The target is N-alpha-acetyltransferase 40 from Agaricomycetidae fungi, or possibly one domain of it, and the binder is a miniprotein of 93 residues.

Target sequence: MPTGNAAIRKANKVNTSLQSTATAAELAVSVPALYQADGRQISIRTAKDLSEHERAQIWELFEENMYTLYVDSSFGWTPKSKKQEMFDARSRFIIASQEDALTPNPPDIVAYTIFRFDREERQDVVYCYELQVSKSARHCGLGKLLTQKLSDIGATWGMEKVMLTVFKENQLALSFYRSVGFSIDEISPDHLANSEEGASHNTDYSILSIPIL

Starting binder: MSREEMLEKLKEVAENPEVGEDRGRPVFIFKIPLPDDPEEREEAYELVEGFIPYFAEKAAEEGYRAESLIIYVSIKYKIVKVTLIVEPSEESQ

Predicted starting complex, target first:
């Protein structure tokens, strides 16, 4: 999918009043479970409330994790447009930060998710635009915690599922999402593979979802 | 600390927020003690989460809408610090 999430942008139009009036704190009515690490900070933010230092850390973690997947993908590596997508006013952030014993202030971002409320094929969804965990923090539970909190927020706000896009080449991410209960969504290009148009839908990504109960 | 003692402490903290600033933005700060026992800390985390809407309601009573939420945990200092970054509510004039 090019940077044009046209279907998502049209669905966002339907949900605009919810997104435009809800603050990050109001979205946290089902607030993330506190992670048991000394010096851990969990925050729920909007793009306007992020400092330039925080924005830089979010971008740096994205680049470190995703550059090699994007550069050879159908999307290519387009930092300017990607930053515009990530830091759009509609974006909400759940951020896990950790104090470093040597330089504790400000704490370093070690994981985050970027999401929006959206509408896909007449369903209201939490669309996970990013889920990024630093290599040093990939040892227990942060990715699962973040996806679980998206489901909790979605349930509070009447969303039907959490949805995301993942590169087929990204086998670690695919394995992770399956382990937490995601499956291929009915709108994914994968479902076109056996149709008359299936041979012409050679895409490098899948769309996954998990229902919100 | 028992569940009942933690709930009573949370109610007390909610009624007595610290008001401050974070990079020039007004904030409401709620500081909750953590018990030493790890199983009691797990329950405390859940109870603190359940009180976030109540903390936000306290800010709303003062004419502020919470824009952002920051939760900091220090096991070393036995505290959870909940910070609401707030703005004056347009509906509270």
């Amino acid at each position: 999918m090019p940077t044009g999430n046209a279907a998502i942008r049209k669905a966002n139009k339907v949900n605009t009043s919810l997104q435009s009036t809800a603050t990050a704190a109001e979205l946290a009515v089902s607030v993330p479970a506190l992670y048991q690490a000394d010096g851990r900070q969990i925050s729920i933010r909007t793009a306007k409330d992020l400092s330039e230092h925080e924005r830089a850390q979010i971008w740096e973690l994205f680049e470190e994790n995703m550059y090699t997947l994007y550069v050879d993908s159908s999307f290519g590596w387009t930092p300017k447009s990607k930053k515009q997508e990530m830091f759009d006013a509609r974006s909400r952030f759940i951020i896990a930060s950790q104090e470093d014993a040597l330089t504790p202030n400000p704490p370093d971002i070690v994981a985050y998710t970027i999401f929006r409320f959206d509408r896909e094929e007449r369903q209201d969804v939490v669309y996970c635009y990013e889920l990024q965990v630093s290599k040093s923090a990939r040892h227990c539970g942060l990715g699962k915690l973040l996806t679980q909190k998206l489901s909790d927020i979605g349930a509070t706000w009447g969303m039907e599922k959490v949805m995301l896009t993942v590169f087929k080449e990204n086998q670690l991410a695919l394995s992770f999402y399956r382990s937490v209960g995601f499956s291929i969504d009915e709108i994914s290009p994968d479902h076109l593979a056996n149709s008359e148009e299936g041979a012409s839908h050679n895409t490098d990504y899948s769309i996954l979802s998990i229902p919100i109960l | 600390m028992s569940r009942e003692e933690m709930l009573e402490k949370l109610k007390e903290v909610a009624e007595n927020p610290e008001v401050g600033e974070d990079r020039g933005r007004p904030v409401f700060i709620f500081k909750i003690p953590l018990p030493d026992d790890p199983e009691e800390r797990e329950e405390a985390y859940e109870l603190v989460e359940g009180f976030i809407p109540y903390f936000a309601e306290k800010a709303a009573e003062e004419g502020y809408r919470a824009e952002s939420l920051i939760i900091y945990v220090s096991i070393k200092y036995k505290i959870v610090k909940v910070t609401l970054i707030v703005e004056p509510s347009e509906e509270s004039q």

The site centers on a target strand running from Arg40 to Thr46, with Asp38 and Gly39 in the loop before it and Lys48 and Asp49 in the helix after it. The binder's third strand pairs with this strand through backbone hydrogen bonds from Leu69, Ile71 and Val73, while its second helix lies near the target's Val31 and Gln36. All structures and outcomes here come from a computational model and have not been tested by experiment. Each step mutates the binder, starting from the best design so far.

The first step is E49D. In the binder's second helix, Glu49 packs on the target's Val31 and forms a salt bridge with Lys149. The mutation is predicted to be deleterious. Aspartate contacts the target's Ser30 instead, hydrogen bonding to its backbone. It keeps the charge but is probably too short to reach the lysine.

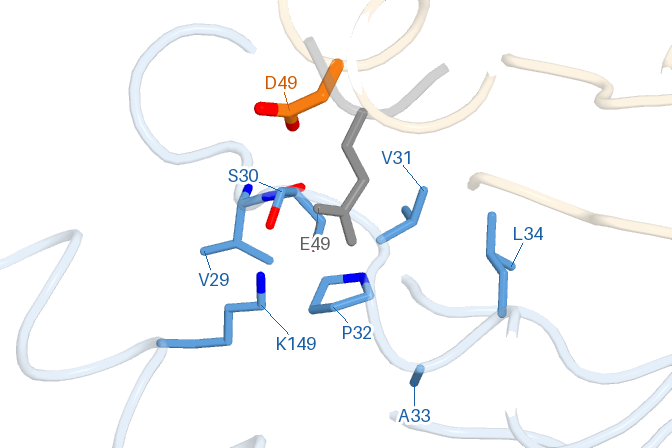
E49D near the target's Ser30, Val31 and Lys149, with the old side chain in gray, the new one in orange and target residues in blue. Only one of the repeated predictions is pictured each time, with dashes for its possible hydrogen bonds; the text follows the consensus of the predictions, so the two can differ.

The next step combines V73Q and I75E. Val73 pairs with the backbone of the target's Gly39 and Arg40, and Ile75, in the following loop, packs on Asp38 and hydrogen bonds to it through its own backbone. The variant scores far below the starting design, and the model cannot place it reliably. A glutamate beside Asp38 may be repelled, but either mutation could be responsible.

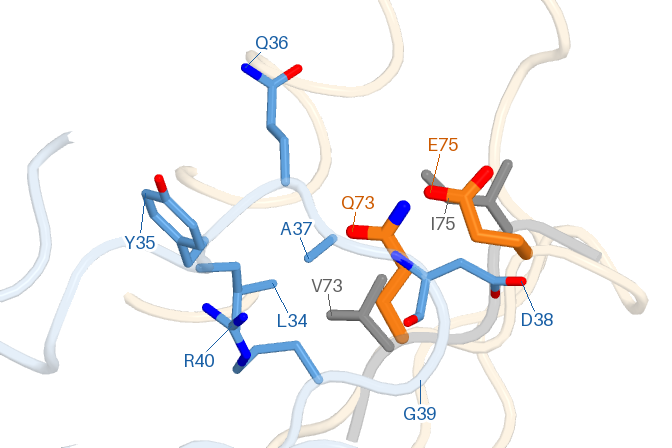
V73Q and I75E, superimposed on the earlier pose, near the target's Asp38, Gly39 and Arg40.

E49R reverses the charge of the binder glutamate that touches the target's Val31 and Lys149. This is predicted to be deleterious. The arginine rests on the target's Pro32 and Tyr35, and the binder shifts, losing hydrogen bonds to Arg40 and Glu99. A positive side chain cannot replace the salt bridge to lysine, which may explain the move.

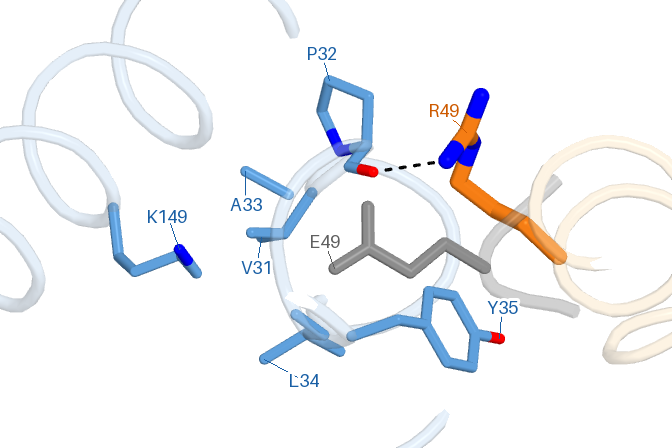
E49R near the target's Pro32, Tyr35 and Lys149.

E49D is now paired with Y77K. The binder again gives up the glutamate that reaches the target's Val31 and Lys149, along with a loop tyrosine that has no steady contact. The pair scores above the starting design and becomes the best design so far. The binder's Asp49 makes no lasting contact, Lys77 just reaches the target's Glu99, and the binder's Arg25 no longer sits close to the target's Arg45. Since E49D alone was deleterious, the gain points to Y77K, perhaps through attraction to Glu99.

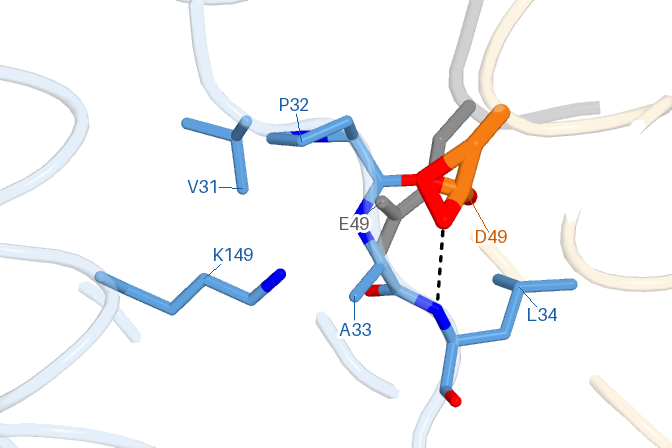
E49D near the target's Val31, Pro32 and Lys149.

With both mutations carried forward, the following step makes R65E and V80I. Arg65, early in the binder's third strand, packs on the target's Thr23, while Val80 in the fourth strand has no regular partner. The result scores below the best design so far. Glu65 still packs on Thr23 and Ile80 stays out of contact. At the target's Asp38, a hydrogen bond from Ser74 appears and packing by Ile75 disappears. These small exchanges do not explain the decline.

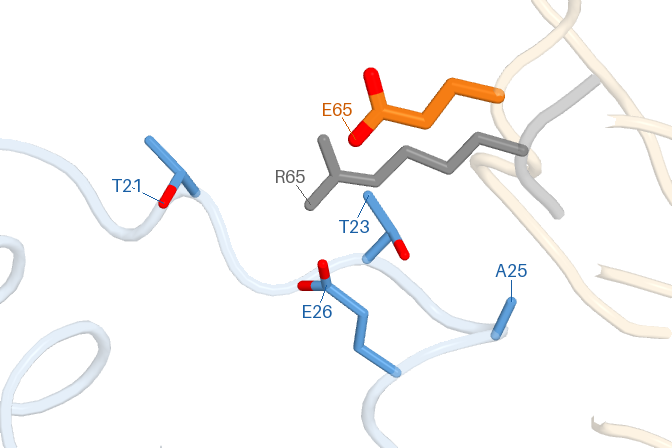
R65E near the target's Thr23 and Glu26.

A66S and L69E both alter the binder's third strand, where Ala66 grazes the target's Thr23 and Ala24, and Leu69 pairs with the backbone of Ile44. Together they are predicted to be strongly deleterious, leaving no dependable pose. A charge in this largely nonpolar setting may be costly, although the serine could also contribute.

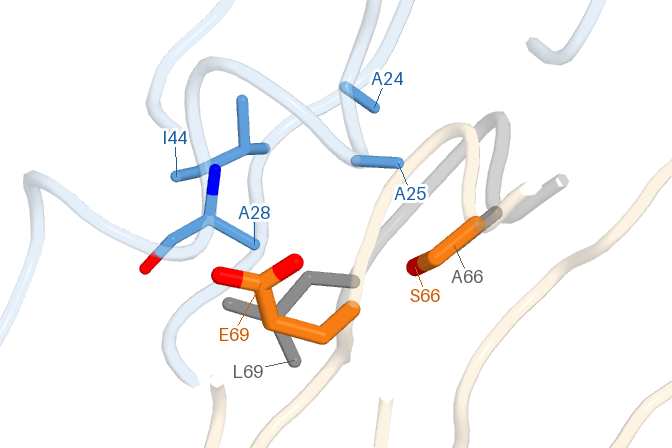
L69E and A66S, superimposed on the earlier pose, near the target's Ala24, Ala28 and Ile44.

D49V and R65L introduce hydrophobic side chains in place of the binder's Asp49, which lacks a steady partner, and Arg65, which lies on the target's Thr23. The predicted effect is neutral, and neither is kept. Val49 packs on the target's Ala25 and Ala28, and Leu65 brushes Ser17. The binder's Arg25 again approaches the target's Arg45, so repulsion may offset the new packing.

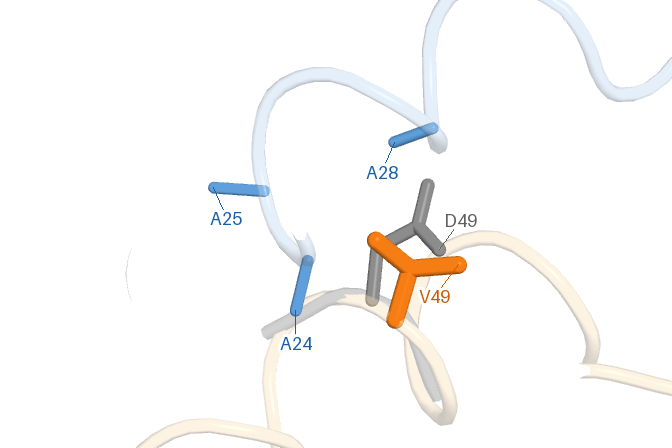
D49V near the target's Ala24, Ala25 and Ala28, with the old binder superimposed on the new pose.

Next come R25Q and D49Y. Arg25, on the binder's second strand, forms a salt bridge with the target's Asp49 but also lies near the positive Lys48. The binder's own Asp49 has no stable contact. The variant scores about level with the best design so far and is set aside. Gln25 hydrogen bonds to the target's Asp49, and Tyr49 to Gln36. Glutamine gives up an attraction and a repulsion together, which may roughly cancel.

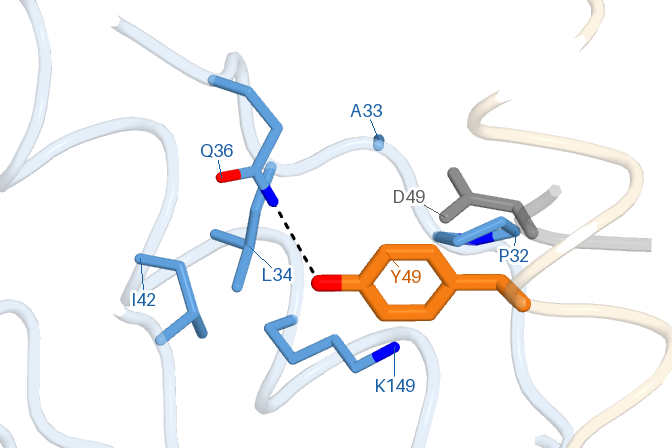
D49Y near the target's Leu34, Gln36 and Ile42.

A66G removes the methyl group from a binder residue that only lightly touches the target's Thr23 and Ala24. The mutation is predicted to be strongly deleterious, and no convincing complex emerges. Such slight contacts hardly account for this. Glycine's flexibility may instead loosen the strand that the binder presents to the target.

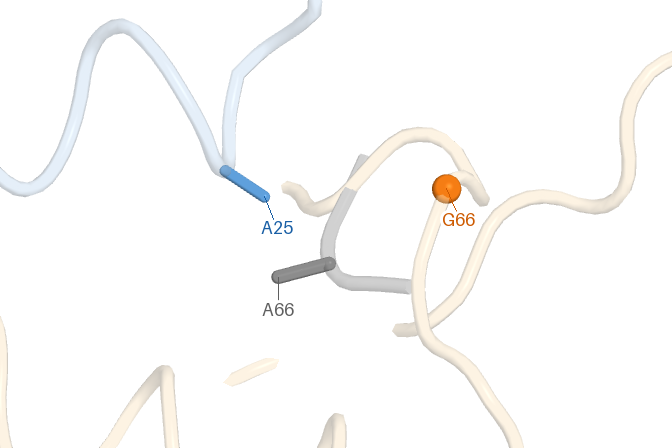
A66G, superimposed on the earlier pose, near the target's Ala25.

I85Y enlarges a residue in the binder's fourth strand that is in marginal contact with the target's Asp49. This design scores far below the best so far. The tyrosine finds no steady partner, and packing is lost between the binder's Ile52 and the target's Ala28, and between the binder's Ile70 and the target's Arg45. The ring may disturb how neighboring parts of the binder meet the target.

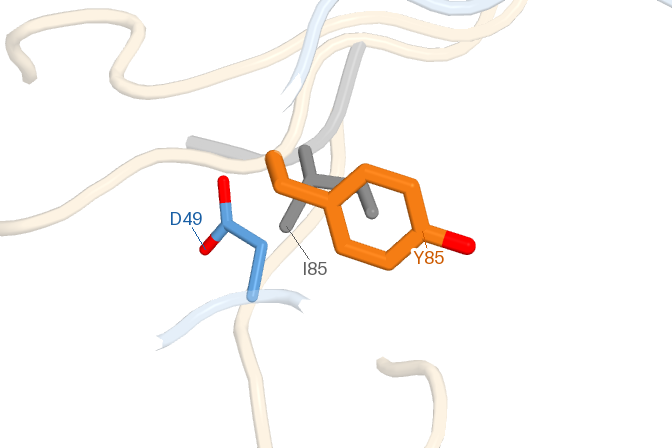
I85Y near the target's Asp49.

L69F and K76L change binder residues that interact through their backbones, Leu69 with the target's Ile44 and Lys76 with Asp38. The combination is predicted to be deleterious. Both backbone interactions survive, each new side chain packs on its partner, and the binder's Asp49 gains contact with the target's Tyr35. Added contact is evidently not enough. The ring may fit poorly, or the lysine's charge may be missed beside Asp38.

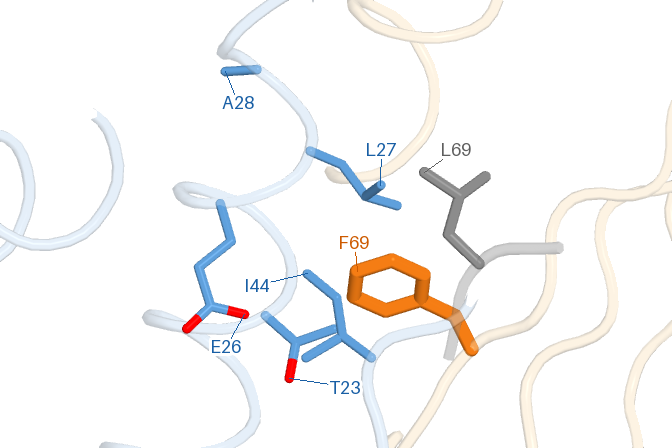
L69F near the target's Leu27, Ala28 and Ile44.

V73D places a charge in the binder's third strand, where valine pairs with the backbone of the target's Gly39 and Arg40. The variant scores far below the best design so far and has no well-defined pose. Aspartate favors strands much less than valine does, which may matter in this version of the binder.

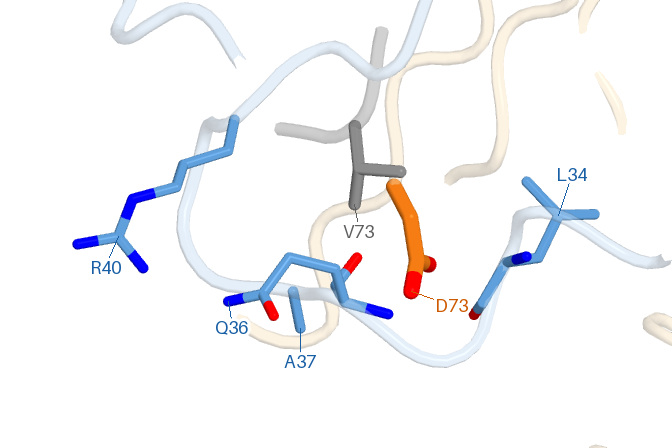
V73D near the target's Leu34, Gln36 and Arg40.

E67T lies toward the other end of that strand, where the binder's glutamate now makes only glancing contact with the target's Thr23, Ala24 and Thr46. The mutation is predicted to be beneficial and is carried forward. Thr67 hydrogen bonds to the target's Asp49. Threonine probably suits the position because it favors strands and offers a hydroxyl to a carboxylate that glutamate would repel.

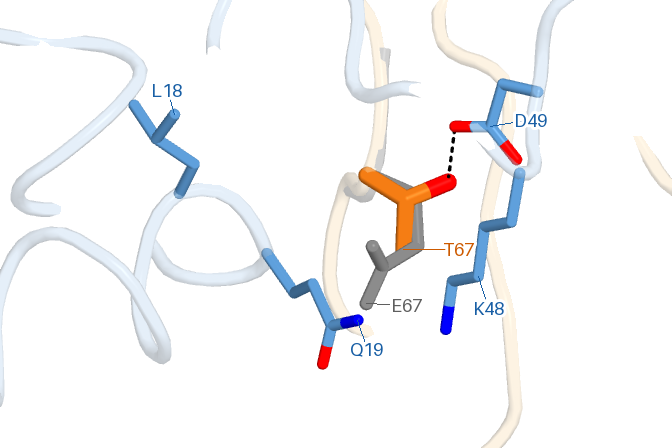
E67T near the target's Lys48 and Asp49, with the old binder superimposed on the new pose.

L69P puts proline where the binder's leucine pairs with the backbone of the target's Ile44. The prediction is strongly deleterious, with no trustworthy placement of the binder. Proline has no amide hydrogen to donate and distorts strands, so it likely breaks the pairing.

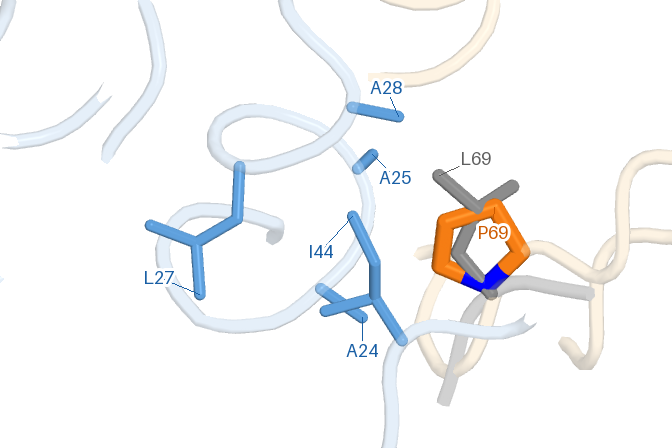
L69P near the target's Leu27, Ala28 and Ile44.

S68K replaces a small binder residue that packs against the target's Arg45 and Asp49 and hydrogen bonds to the latter. It scores far below the best design so far, and the model fails to settle on a complex. Although lysine could in principle pair with the aspartate, it is probably too long for this space and would bring positive charge close to Arg45.

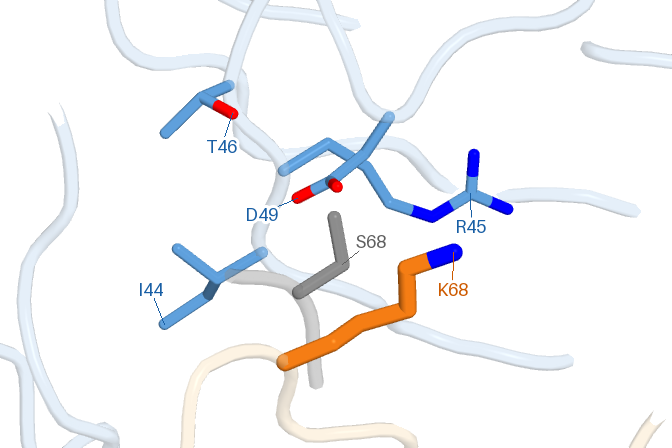
S68K near the target's Arg45, Thr46 and Asp49.

The step after this makes A60D and R65N. Ala60, in the binder's second helix, has no steady target contact, and Arg65 now only skims the target's Ser20. The pair is predicted to be neutral and is not retained. Neither new residue engages the target, though the binder's Ile71 and Val73 gain packing on Tyr35. Both mutated positions appear peripheral.

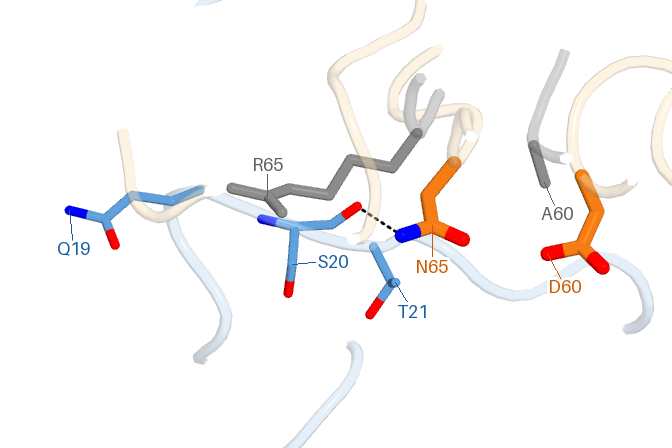
R65N and A60D, shown with the target's Gln19, Ser20 and Thr21.

S68Q exchanges the binder serine lying against the target's Arg45 and Asp49 for a longer, uncharged side chain. The mutation is predicted to be strongly deleterious, and the pose becomes uncertain. Since glutamine and lysine fare alike, size or the loss of serine's short hydrogen bond is a likelier cause than charge.

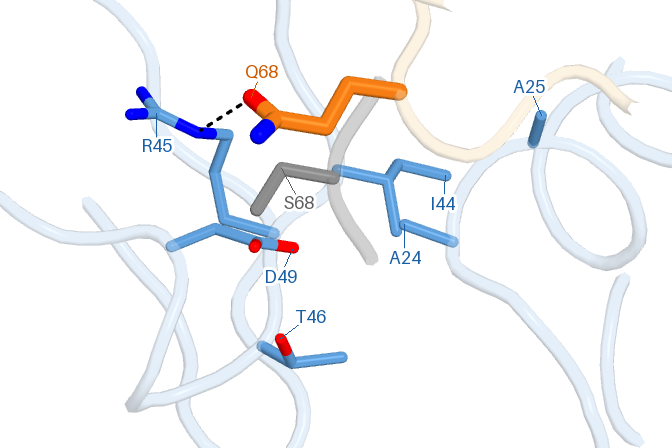
S68Q near the target's Ile44, Arg45 and Asp49.

M6Y is then combined with V73D. Met6, in the binder's first helix, makes no steady target contact, while Val73 packs on the target's Leu34 and pairs with Gly39 and Arg40. The variant scores above the best design so far and replaces it. The binder shifts, and Asp73 keeps the backbone pairing with Arg40 while packing on it and forming a salt bridge. The binder's Tyr45 also gains a hydrogen bond to Arg40, but Tyr6 stays out of contact. The earlier V73D variant lacked both Tyr6 and Thr67, so either may help accommodate the aspartate, and neither new mutation can take the credit alone.

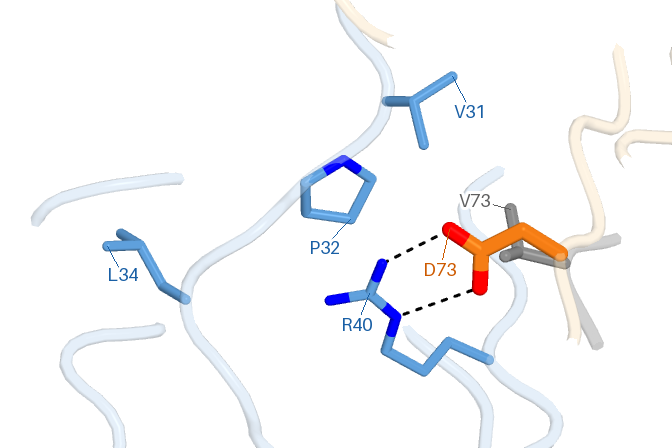
V73D near the target's Val31, Leu34 and Arg40.

This design, carrying M6Y, E49D, E67T, V73D and Y77K, is the best overall. It scores far above the starting design, and its interface is predicted with confidence.

Final binder: MSREEYLEKLKEVAENPEVGEDRGRPVFIFKIPLPDDPEEREEAYELVDGFIPYFAEKAAEEGYRATSLIIYDSIKKKIVKVTLIVEPSEESQ

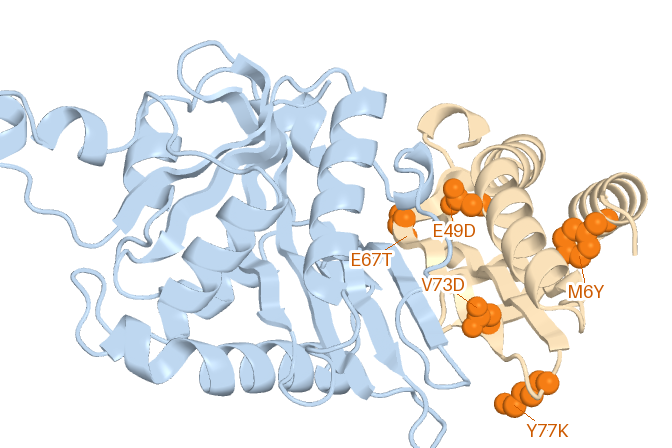
The final complex, with the target in pale blue, the binder in pale orange and side chains that differ from the start as orange spheres.

For this target, the predictions favor a binder strand that pairs with the backbone of Arg40, Ile42 and Ile44, here through binder positions 73, 71 and 69. Leucine at 69 fares best among the residues tried, Ile70 packs across the target's Gln41, Ser43 and Arg45, and Ile71 lies on Val31. The target's Asp49 is best met by small hydroxyl side chains, Thr67 and Ser68, with the binder's Arg25 and Ile85 alongside and its Glu87 paired with the target's Lys48.

At the other end, binder residues 74 to 76 hydrogen bond to the target's Asp38, while Tyr72 and a positive Lys77 engage Glu99. An aspartate at binder position 73 can pair with the target's Arg40, but is favored only in the design that also carries Tyr6 and Thr67. Binder positions 49 and 65 accept several side chains in some combinations and appear less central. The predictions argue against glycine at 66, proline at 69, long side chains at 68 and a bulky ring at 85, all of which probably disturb the shape or close fit of the binder's sheet.